Engineer: The target is a bacterial BrnT family toxin: MNKLEFTWDSQKAESNIQKHGISFEEAKSAFIDDNARLIYDPDHSQDEDRFILLGISVYYRLLVVCHCYRENDAIIRIISARKANKLEHKQYQEFL

The starting antibody Fv, numbered sequentially along its heavy chain (HC) and its light chain (LC), is: VH: QVQLQQSGPRLVRPSQTLSLTCAISGDSVSKWYVSWSWIRQSPSRGLEWLGRTFYNNEWYNDYAVSVKSRITVNPDTSRNQFTLQLNSVTPEDTALYYCARREFDWEVGIWEPFEYWGQGTLVTVSS VL: QSALTQPASVSGSPGQSITISCTGTSSNLGFYSFVNWYQQHPDKAPKVLLYEDDKRPSGVSSRFSGSKSGNTASLTISGLQAEDQADYHCSSEDDNDLAVFGGGTKLTVL

Predicted complex (target, then binder):
């Protein structure tokens, strides 16, 4: 099985904890969720393609993780992470 | 059917450690998607969540800020139970203590309400 | 001091409707939160009444309904009955997904 490799900016990670209360280590764990939803984010994909992962973390909470791919899709770069809102919980539960 | 049975002393002196045990039947303390909590109730404070333990490939703990410096919640897989230790108690820790269980609904991604509760243990902290 | 604010008591007559409020902050009862309600009769543990703001478990009467707007959740009991006399507790999660409770409301049926 291929291991997922991750990178992020450490100052952005610290800022994300202050703003959203989510560490990028926890956000990384949401990528293991077999039921995660992956959504292309065209509004923020001007210079590089950005995606949103809707997935359950190891702490049993649903996260929204903004990320992009680097090194020919070998590395996931985490940009931001927050808790899902009520609509996003519904999207996770339902087919779209 | 899941049942929670509490045990422990009813009288604890100030500055000592309050220790309670919650024995589990019909479920495993290490079951995935389940957390095990201690919640207390007093007339002045109502219900107050204290802390939890849960297993997700590893053991995790979370504690309420108000007691975080004094509390430990430990699983015991060999006896299928979990414990509360609350250090340095004062009369303000006098309360009816419950253990409780909730499940994580992975289809929605939320914790369900506390469906299973122990019988309660009234603990008095007094000289 | 409870994390969520409920009235200490409410009363009503049989057949009436009553509403119990539960107010928090944006960090513990708001856009990201799901509210649960518990009913507690004397000398008994709390029992789940409502979950996910307004959903009823199997066996709970449709006389119980819930809503949430802004930082306030509401439990409404219609067709009040003597058996509804109990304590009612709201619960939510804070920003760390840790459970928080209201102070509880004693309902008296006159």
């Amino acid at each position: 099985m291929n291991k997922l490799e991750f990178t992020w900016d450490s100052q952005k990670a610290e800022s994300n904890i202050q703003k959203h209360g989510i560490s990028f280590e926890e956000a990384k764990s949401a990528f293991i969720d077999d039921n995660a939803r992956l959504i292309y984010d065209p509004d923020h994909s001007q210079d590089e393609d950005r995606f949103i992962l809707l997935g359950i973390s190891v702490y049993y909470r649903l996260l929204v993780v903004c990320h992009c791919y680097r090194e020919n899709d070998a590395i996931i770069r985490i940009i931001s992470a927050r808790k899902a809102n009520k609509l996003e919980h519904k999207q996770y539960q339902e087919f779209l | 059917q899941v049942q929670l049975q509490q045990s422990g002393p009813r009288l604890v002196r100030p500055s000592q450690t309050l220790s309670l045990t919650c024995a589990i039947s019909g479920d495993s303390v290490s079951k995935w998607y389940v957390s095990w909590s201690w919640i207390r109730q007093s007339p002045s404070r109502g219900l107050e969540w204290l802390g939890r333990t849960f297993y997700n490939n590893e053991w995790y703990n979370d504690y309420a800020v108000s007691v975080k410096s004094r509390i430990t919640v430990n699983p015991d897989t060999s006896r299928n139970q979990f414990t509360l230790q609350l250090n340095s108690v004062t009369p303000e820790d006098t309360a009816l203590y419950y253990c409780a269980r909730r499940e994580f609904d992975w289809e929605v991604g939320i914790w369900e309400p506390f469906e299973y509760w122990g019988q309660g243990t009234l603990v008095t902290v007094s000289s | 001091q409870s994390a969520l604010t409920q009235p200490a008591s409410v009363s009503g007559s049989p057949g009436q409707s009553i509403t119990i409020s539960c107010t928090g902050t944006s960090s513990n009862l708001g856009f990201y939160s799901f509210v649960n309600w518990y009913q507690q009769h004397p000398d008994k543990a709390p029992k789940v009444l409502l979950y996910e703001d307004d959903k009823r478990p199997s066996g709970v009467s449709s006389r119980f309904s819930g809503s949430k707007s802004g930082n306030t959740a509401s439990l409404t009991i219609s067709g009040l009955q003597a058996e509804d006399q109990a304590d009612y507790h709201c619960s939510s999660e804070d920003d760390n997904d840790l459970a928080v409770f209201g102070g509880g409301t004693k309902l008296t049926v006159l």

Analyst: All structures and binding changes here are computed, and none is confirmed by measurement.

Engineer: Where does LC Asp97 to Gln land relative to the starting baseline?

Analyst: On par, by prediction, so Asp stays. This CDR-L3 carboxylate forms salt bridges with target Arg61 and Lys83, whereas neutral Gln only rests against Arg61. Those bridges seem to add little net benefit.

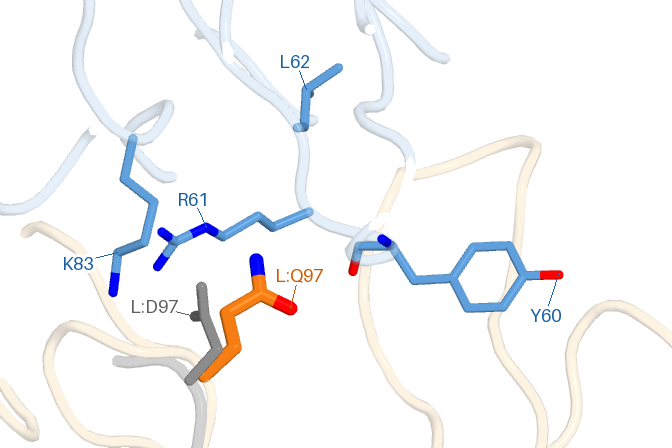
LC Asp97 to Gln, with the old side chain gray, the new one orange, and target Tyr60, Arg61, Leu62 and Lys83 blue. These views use one predicted model apiece and draw its polar contacts as dashes; the discussion ignores those that don't recur across predictions.

Engineer: How does HC Tyr55 to Phe alter recognition of the target?

Analyst: Predicted recognition is unchanged, and the baseline stands. This CDR-H2 residue goes from grazing target Tyr60 to making a backbone hydrogen bond with it. The hydroxyl it loses appears dispensable.

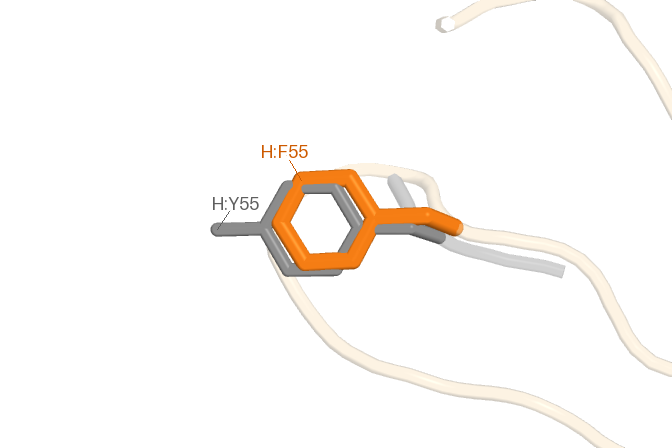
HC Tyr55 to Phe, with no target residue near enough to draw.

Engineer: Should HC Asn56 to Phe count as a gain in binding?

Analyst: No, it is a large predicted loss, so Asn stays. From CDR-H2, Asn hydrogen-bonds to the backbone of target Val58 and lies against target Tyr60. A Phe side chain cannot make that bond, a plausible cause, though the variant has no reliable pose to inspect.

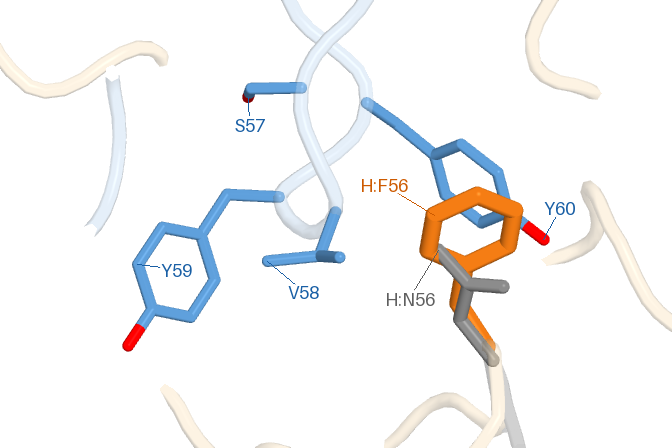
HC Asn56 to Phe, laid onto the baseline pose beside target Ser57, Val58, Tyr59 and Tyr60.

Engineer: Does binding survive HC Asn56 to Asp with LC Asn96 to Arg?

Analyst: No, it is predicted to weaken sharply, and both are dropped. The pose is uncertain. Asp lacks Asn's hydrogen-bond donor, and Arg adds positive charge where LC Asn96 brushes target Arg61, so either could be responsible.

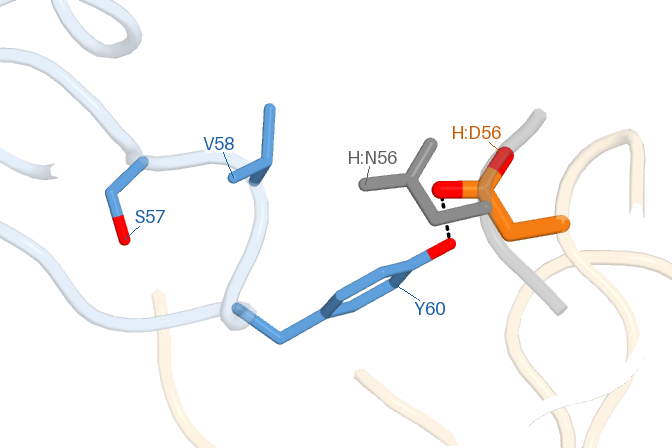
HC Asn56 to Asp, with target Ser57, Val58 and Tyr60.

Engineer: What would you anticipate from LC Asp53 to Gln?

Analyst: A decline in predicted binding, so Asp stays. This CDR-L2 residue forms a salt bridge with target Lys86. Removing the charge probably costs that attraction, although the variant cannot be placed with confidence.

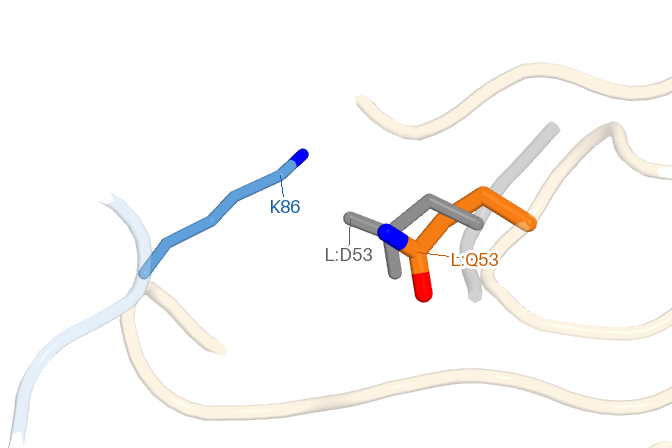
LC Asp53 to Gln, with target Lys86.

Engineer: With HC Trp106 to Tyr and LC Phe31 to Asp, would binding get stronger?

Analyst: Yes, much stronger in the predictions, and both enter the baseline. In CDR-L1, Phe31 leans on target Asn85, while Asp31 makes a backbone-to-backbone hydrogen bond with target Lys86. An acid may also suit that basic neighbourhood. In CDR-H3, either ring only skims target Ile56 and Tyr92, with a faint contact shifting from target Asn35 to Leu96. This round cannot divide the credit.

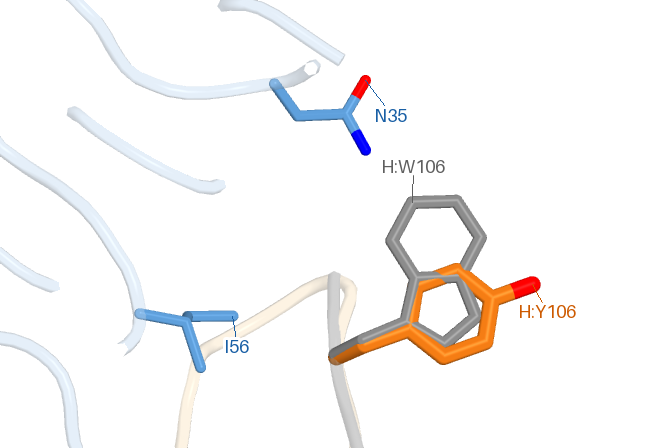
HC Trp106 to Tyr, with target Asn35 and Ile56.

Engineer: Where does HC Tyr60 to Val land against that baseline?

Analyst: Below it, as modelled, so Tyr stays. Both residues reach target Tyr59 from CDR-H2, but small, branched Val may cover the ring less well. LC Asp97 also stops resting against target Lys83.

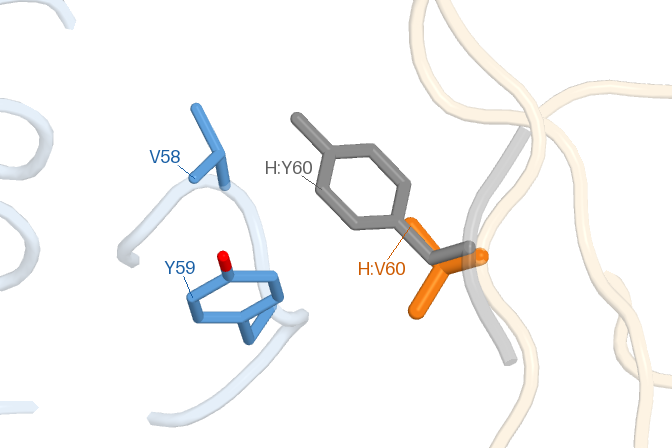
HC Tyr60 to Val, with target Val58 and Tyr59.

Engineer: How does HC Val108 to Ile affect recognition?

Analyst: It is predicted to be unchanged, so Val remains. Ile keeps this CDR-H3 position's backbone hydrogen bond to target His89 and its contact with target Gln93. The longer side chain also presses on His89, without evident reward.

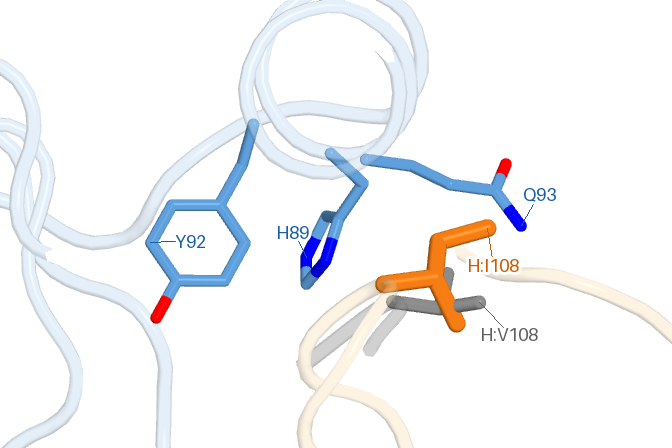
HC Val108 to Ile, with target His89, Tyr92 and Gln93.

Engineer: Is HC Trp32 to Lys a gain-of-binding edit?

Analyst: Yes, it gains predicted binding and joins the baseline. Both the bulky aromatic and the flexible cation merely brush target Tyr60 from CDR-H1, so the contacts do not explain the gain.

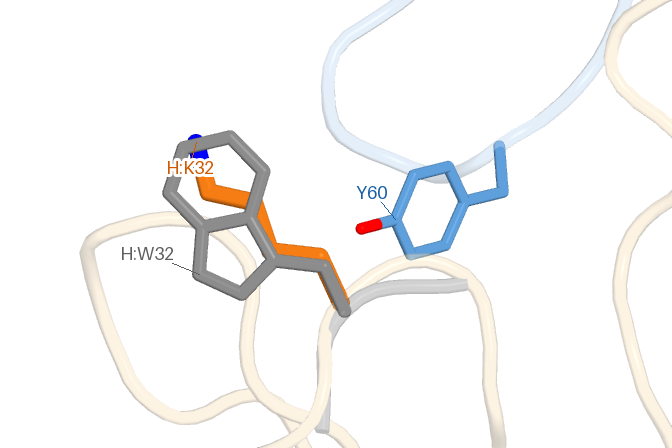
HC Trp32 to Lys, with target Tyr60.

Engineer: Does binding come through HC Tyr106 to Ile and LC Phe34 to Glu intact?

Analyst: No, modelled binding falls steeply, and neither is kept. LC Phe34, in CDR-L1, lies against target Lys86 and His89. Glu trades that packing for a salt bridge to Lys86, which also ends up near the like-charged LC Lys68. HC Ile106 loses a faint contact with target Leu96. The bridge may be a poor substitute for the Phe ring, but neither edit is isolated.

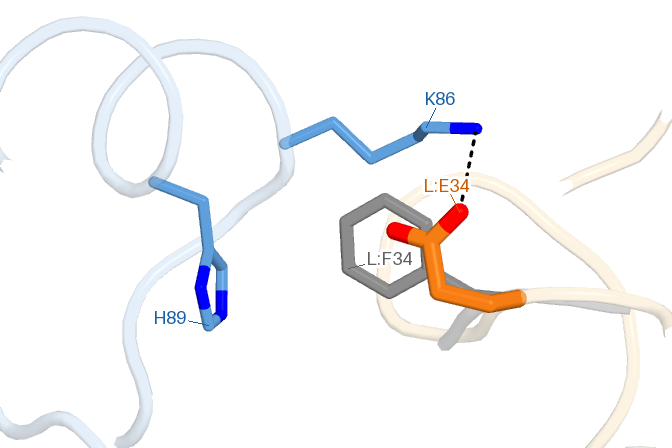
LC Phe34 to Glu, with target Lys86 and His89.

Engineer: What would you expect from HC Glu107 to Lys?

Analyst: A predicted improvement, and it is carried forward. Both side chains rest on target Leu96 from CDR-H3, so the contacts offer no explanation. Reversing the charge may suit the wider surroundings, though no salt bridge appears.

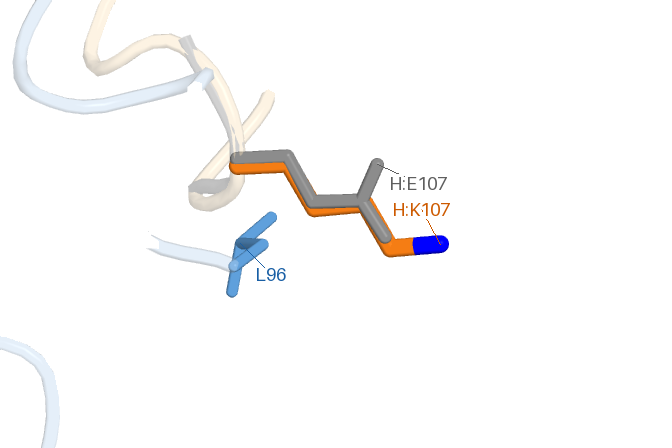
HC Glu107 to Lys, with target Leu96.

Engineer: Would HC Gly109 to Ala strengthen binding?

Analyst: No, computed binding stays about the same, and Gly remains. Gly hardly reaches the target, while Ala nestles against target Ile56, Leu62 and Tyr92 and makes a backbone hydrogen bond to His89. Meanwhile HC Phe104 loses contact with target Arg61, which may offset those additions.

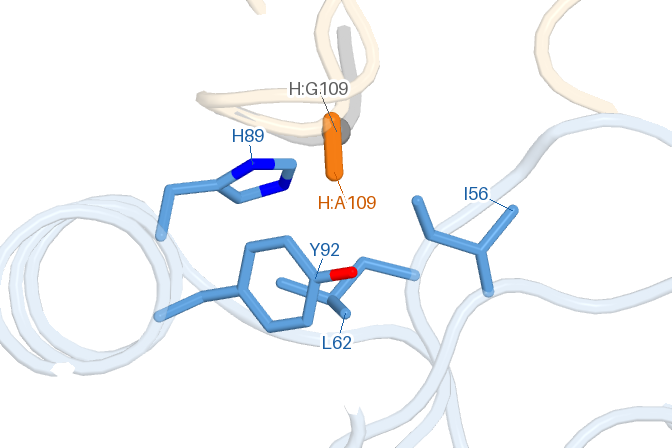
HC Gly109 to Ala, with target Ile56, Leu62, His89 and Tyr92.

Engineer: Where does HC Val108 to Lys with LC Pro57 to Ala land?

Analyst: Level with the baseline in the predictions, so neither is adopted. Like Val and Ile, Lys makes the backbone bond to target His89 and touches target Gln93, suggesting that side-chain identity matters little here. LC position 57 has no lasting target contact either way.

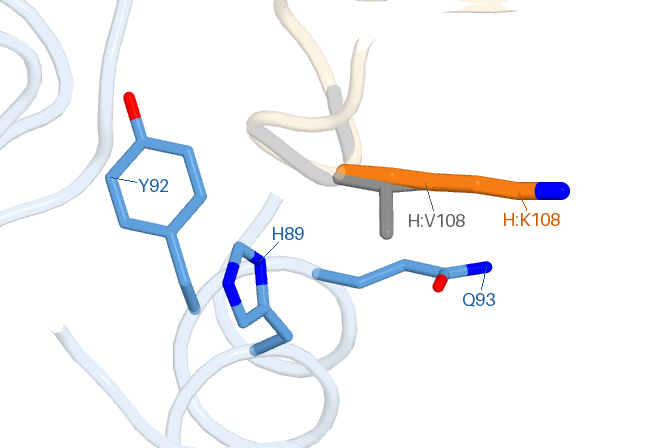
HC Val108 to Lys, with target His89, Tyr92 and Gln93.

Engineer: What does HC Lys107 to Asp do to recognition?

Analyst: Predicted recognition worsens greatly, so Lys stays. Short Asp gives up target Leu96 and only grazes Tyr92 and Gln93, although HC Tyr106 settles against target Asn35 and Ile56. Since Glu reaches Leu96 yet trails Lys, both length and charge probably matter.

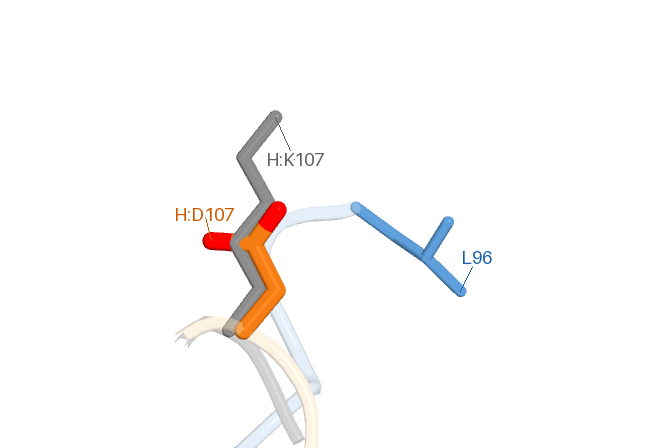
HC Lys107 to Asp, with target Leu96.

Engineer: Do HC Ile110 to Pro and LC Phe34 to Asp make a gain-of-binding variant?

Analyst: No, they bring a large predicted loss and are discarded. Asp bridges to target Lys86 but forfeits the ring's packing, and LC Lys68 again sits near that lysine. Pro scarcely meets target His89, which Ile lies against. Hydrogen bonds from HC Val108 to target His89 and from HC Trp111 to target Tyr60 also vanish. Rigid proline may distort CDR-H3, but the two effects cannot be separated.

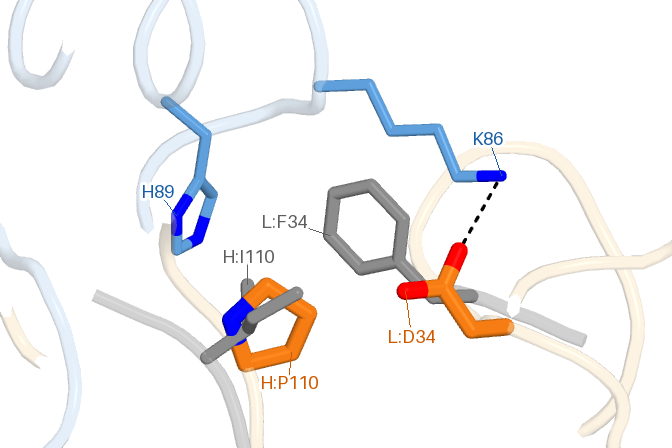
LC Phe34 to Asp and HC Ile110 to Pro, with target Lys86 and His89.

Engineer: Does binding survive HC Asn56 to Phe combined with LC Tyr32 to Glu?

Analyst: No, it is predicted to weaken severely, and the baseline holds. Phe touches target Val58 and Tyr60 without Asn's hydrogen bond. LC Tyr32 spans target Lys83, Ala84 and Asn85, whereas Glu keeps only Asn85 and bonds to the target Lys86 backbone. LC Asp94 also loses its backbone bond to target Lys83. The Phe edit alone does badly on the starting baseline, so Glu's share is unclear.

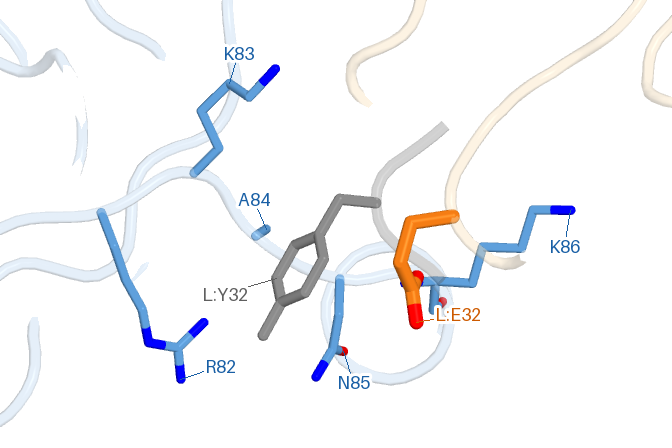
LC Tyr32 to Glu, with target Arg82, Lys83, Ala84, Asn85 and Lys86.

Engineer: Which design ranks best overall?

Analyst: The one carrying HC Trp32 to Lys, HC Trp106 to Tyr, HC Glu107 to Lys and LC Phe31 to Asp. It is predicted to bind far better than the start, with a confidently modelled interface: VH: QVQLQQSGPRLVRPSQTLSLTCAISGDSVSKKYVSWSWIRQSPSRGLEWLGRTFYNNEWYNDYAVSVKSRITVNPDTSRNQFTLQLNSVTPEDTALYYCARREFDYKVGIWEPFEYWGQGTLVTVSS VL: QSALTQPASVSGSPGQSITISCTGTSSNLGDYSFVNWYQQHPDKAPKVLLYEDDKRPSGVSSRFSGSKSGNTASLTISGLQAEDQADYHCSSEDDNDLAVFGGGTKLTVL

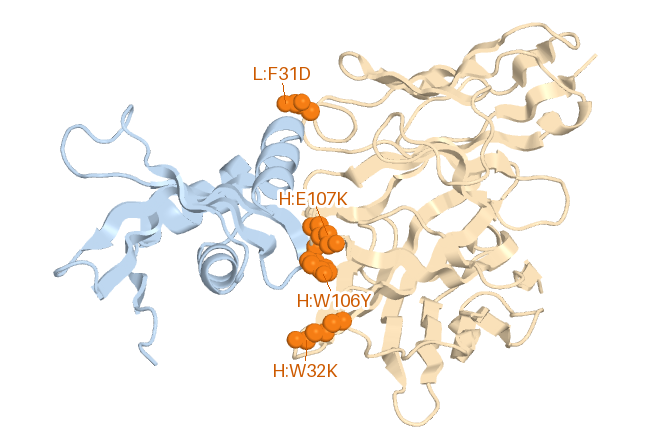
The final complex, with the target pale blue, the binder pale orange and side chains that differ from the start as orange spheres.

Engineer: What does this target want from a binder?

Analyst: Around target Val58 to Tyr60, the predictions favor a small hydrogen-bond donor, HC Asn56, and an aromatic, HC Tyr60. HC Tyr33, Phe54, Phe104 and Trp111 also line that patch, though no round varies them.

Along target Lys83 to His89, they favor an acid at LC Asp53 and, on evidence from paired edits only, LC Asp31 alongside HC Tyr106, with packing from LC Phe34 and HC Ile110 retained. LC Tyr32 covers this stretch too. Beside target Leu96, they favor a long, positive side chain at HC 107. Lys also outranks Trp at peripheral HC 32, while HC 108 tolerates variety.

They argue against Phe at HC 56, acids at HC 107 and, less certainly, acids at LC 34 or proline at HC 110. An added contact or salt bridge is not enough to improve predicted binding, especially when existing packing is lost.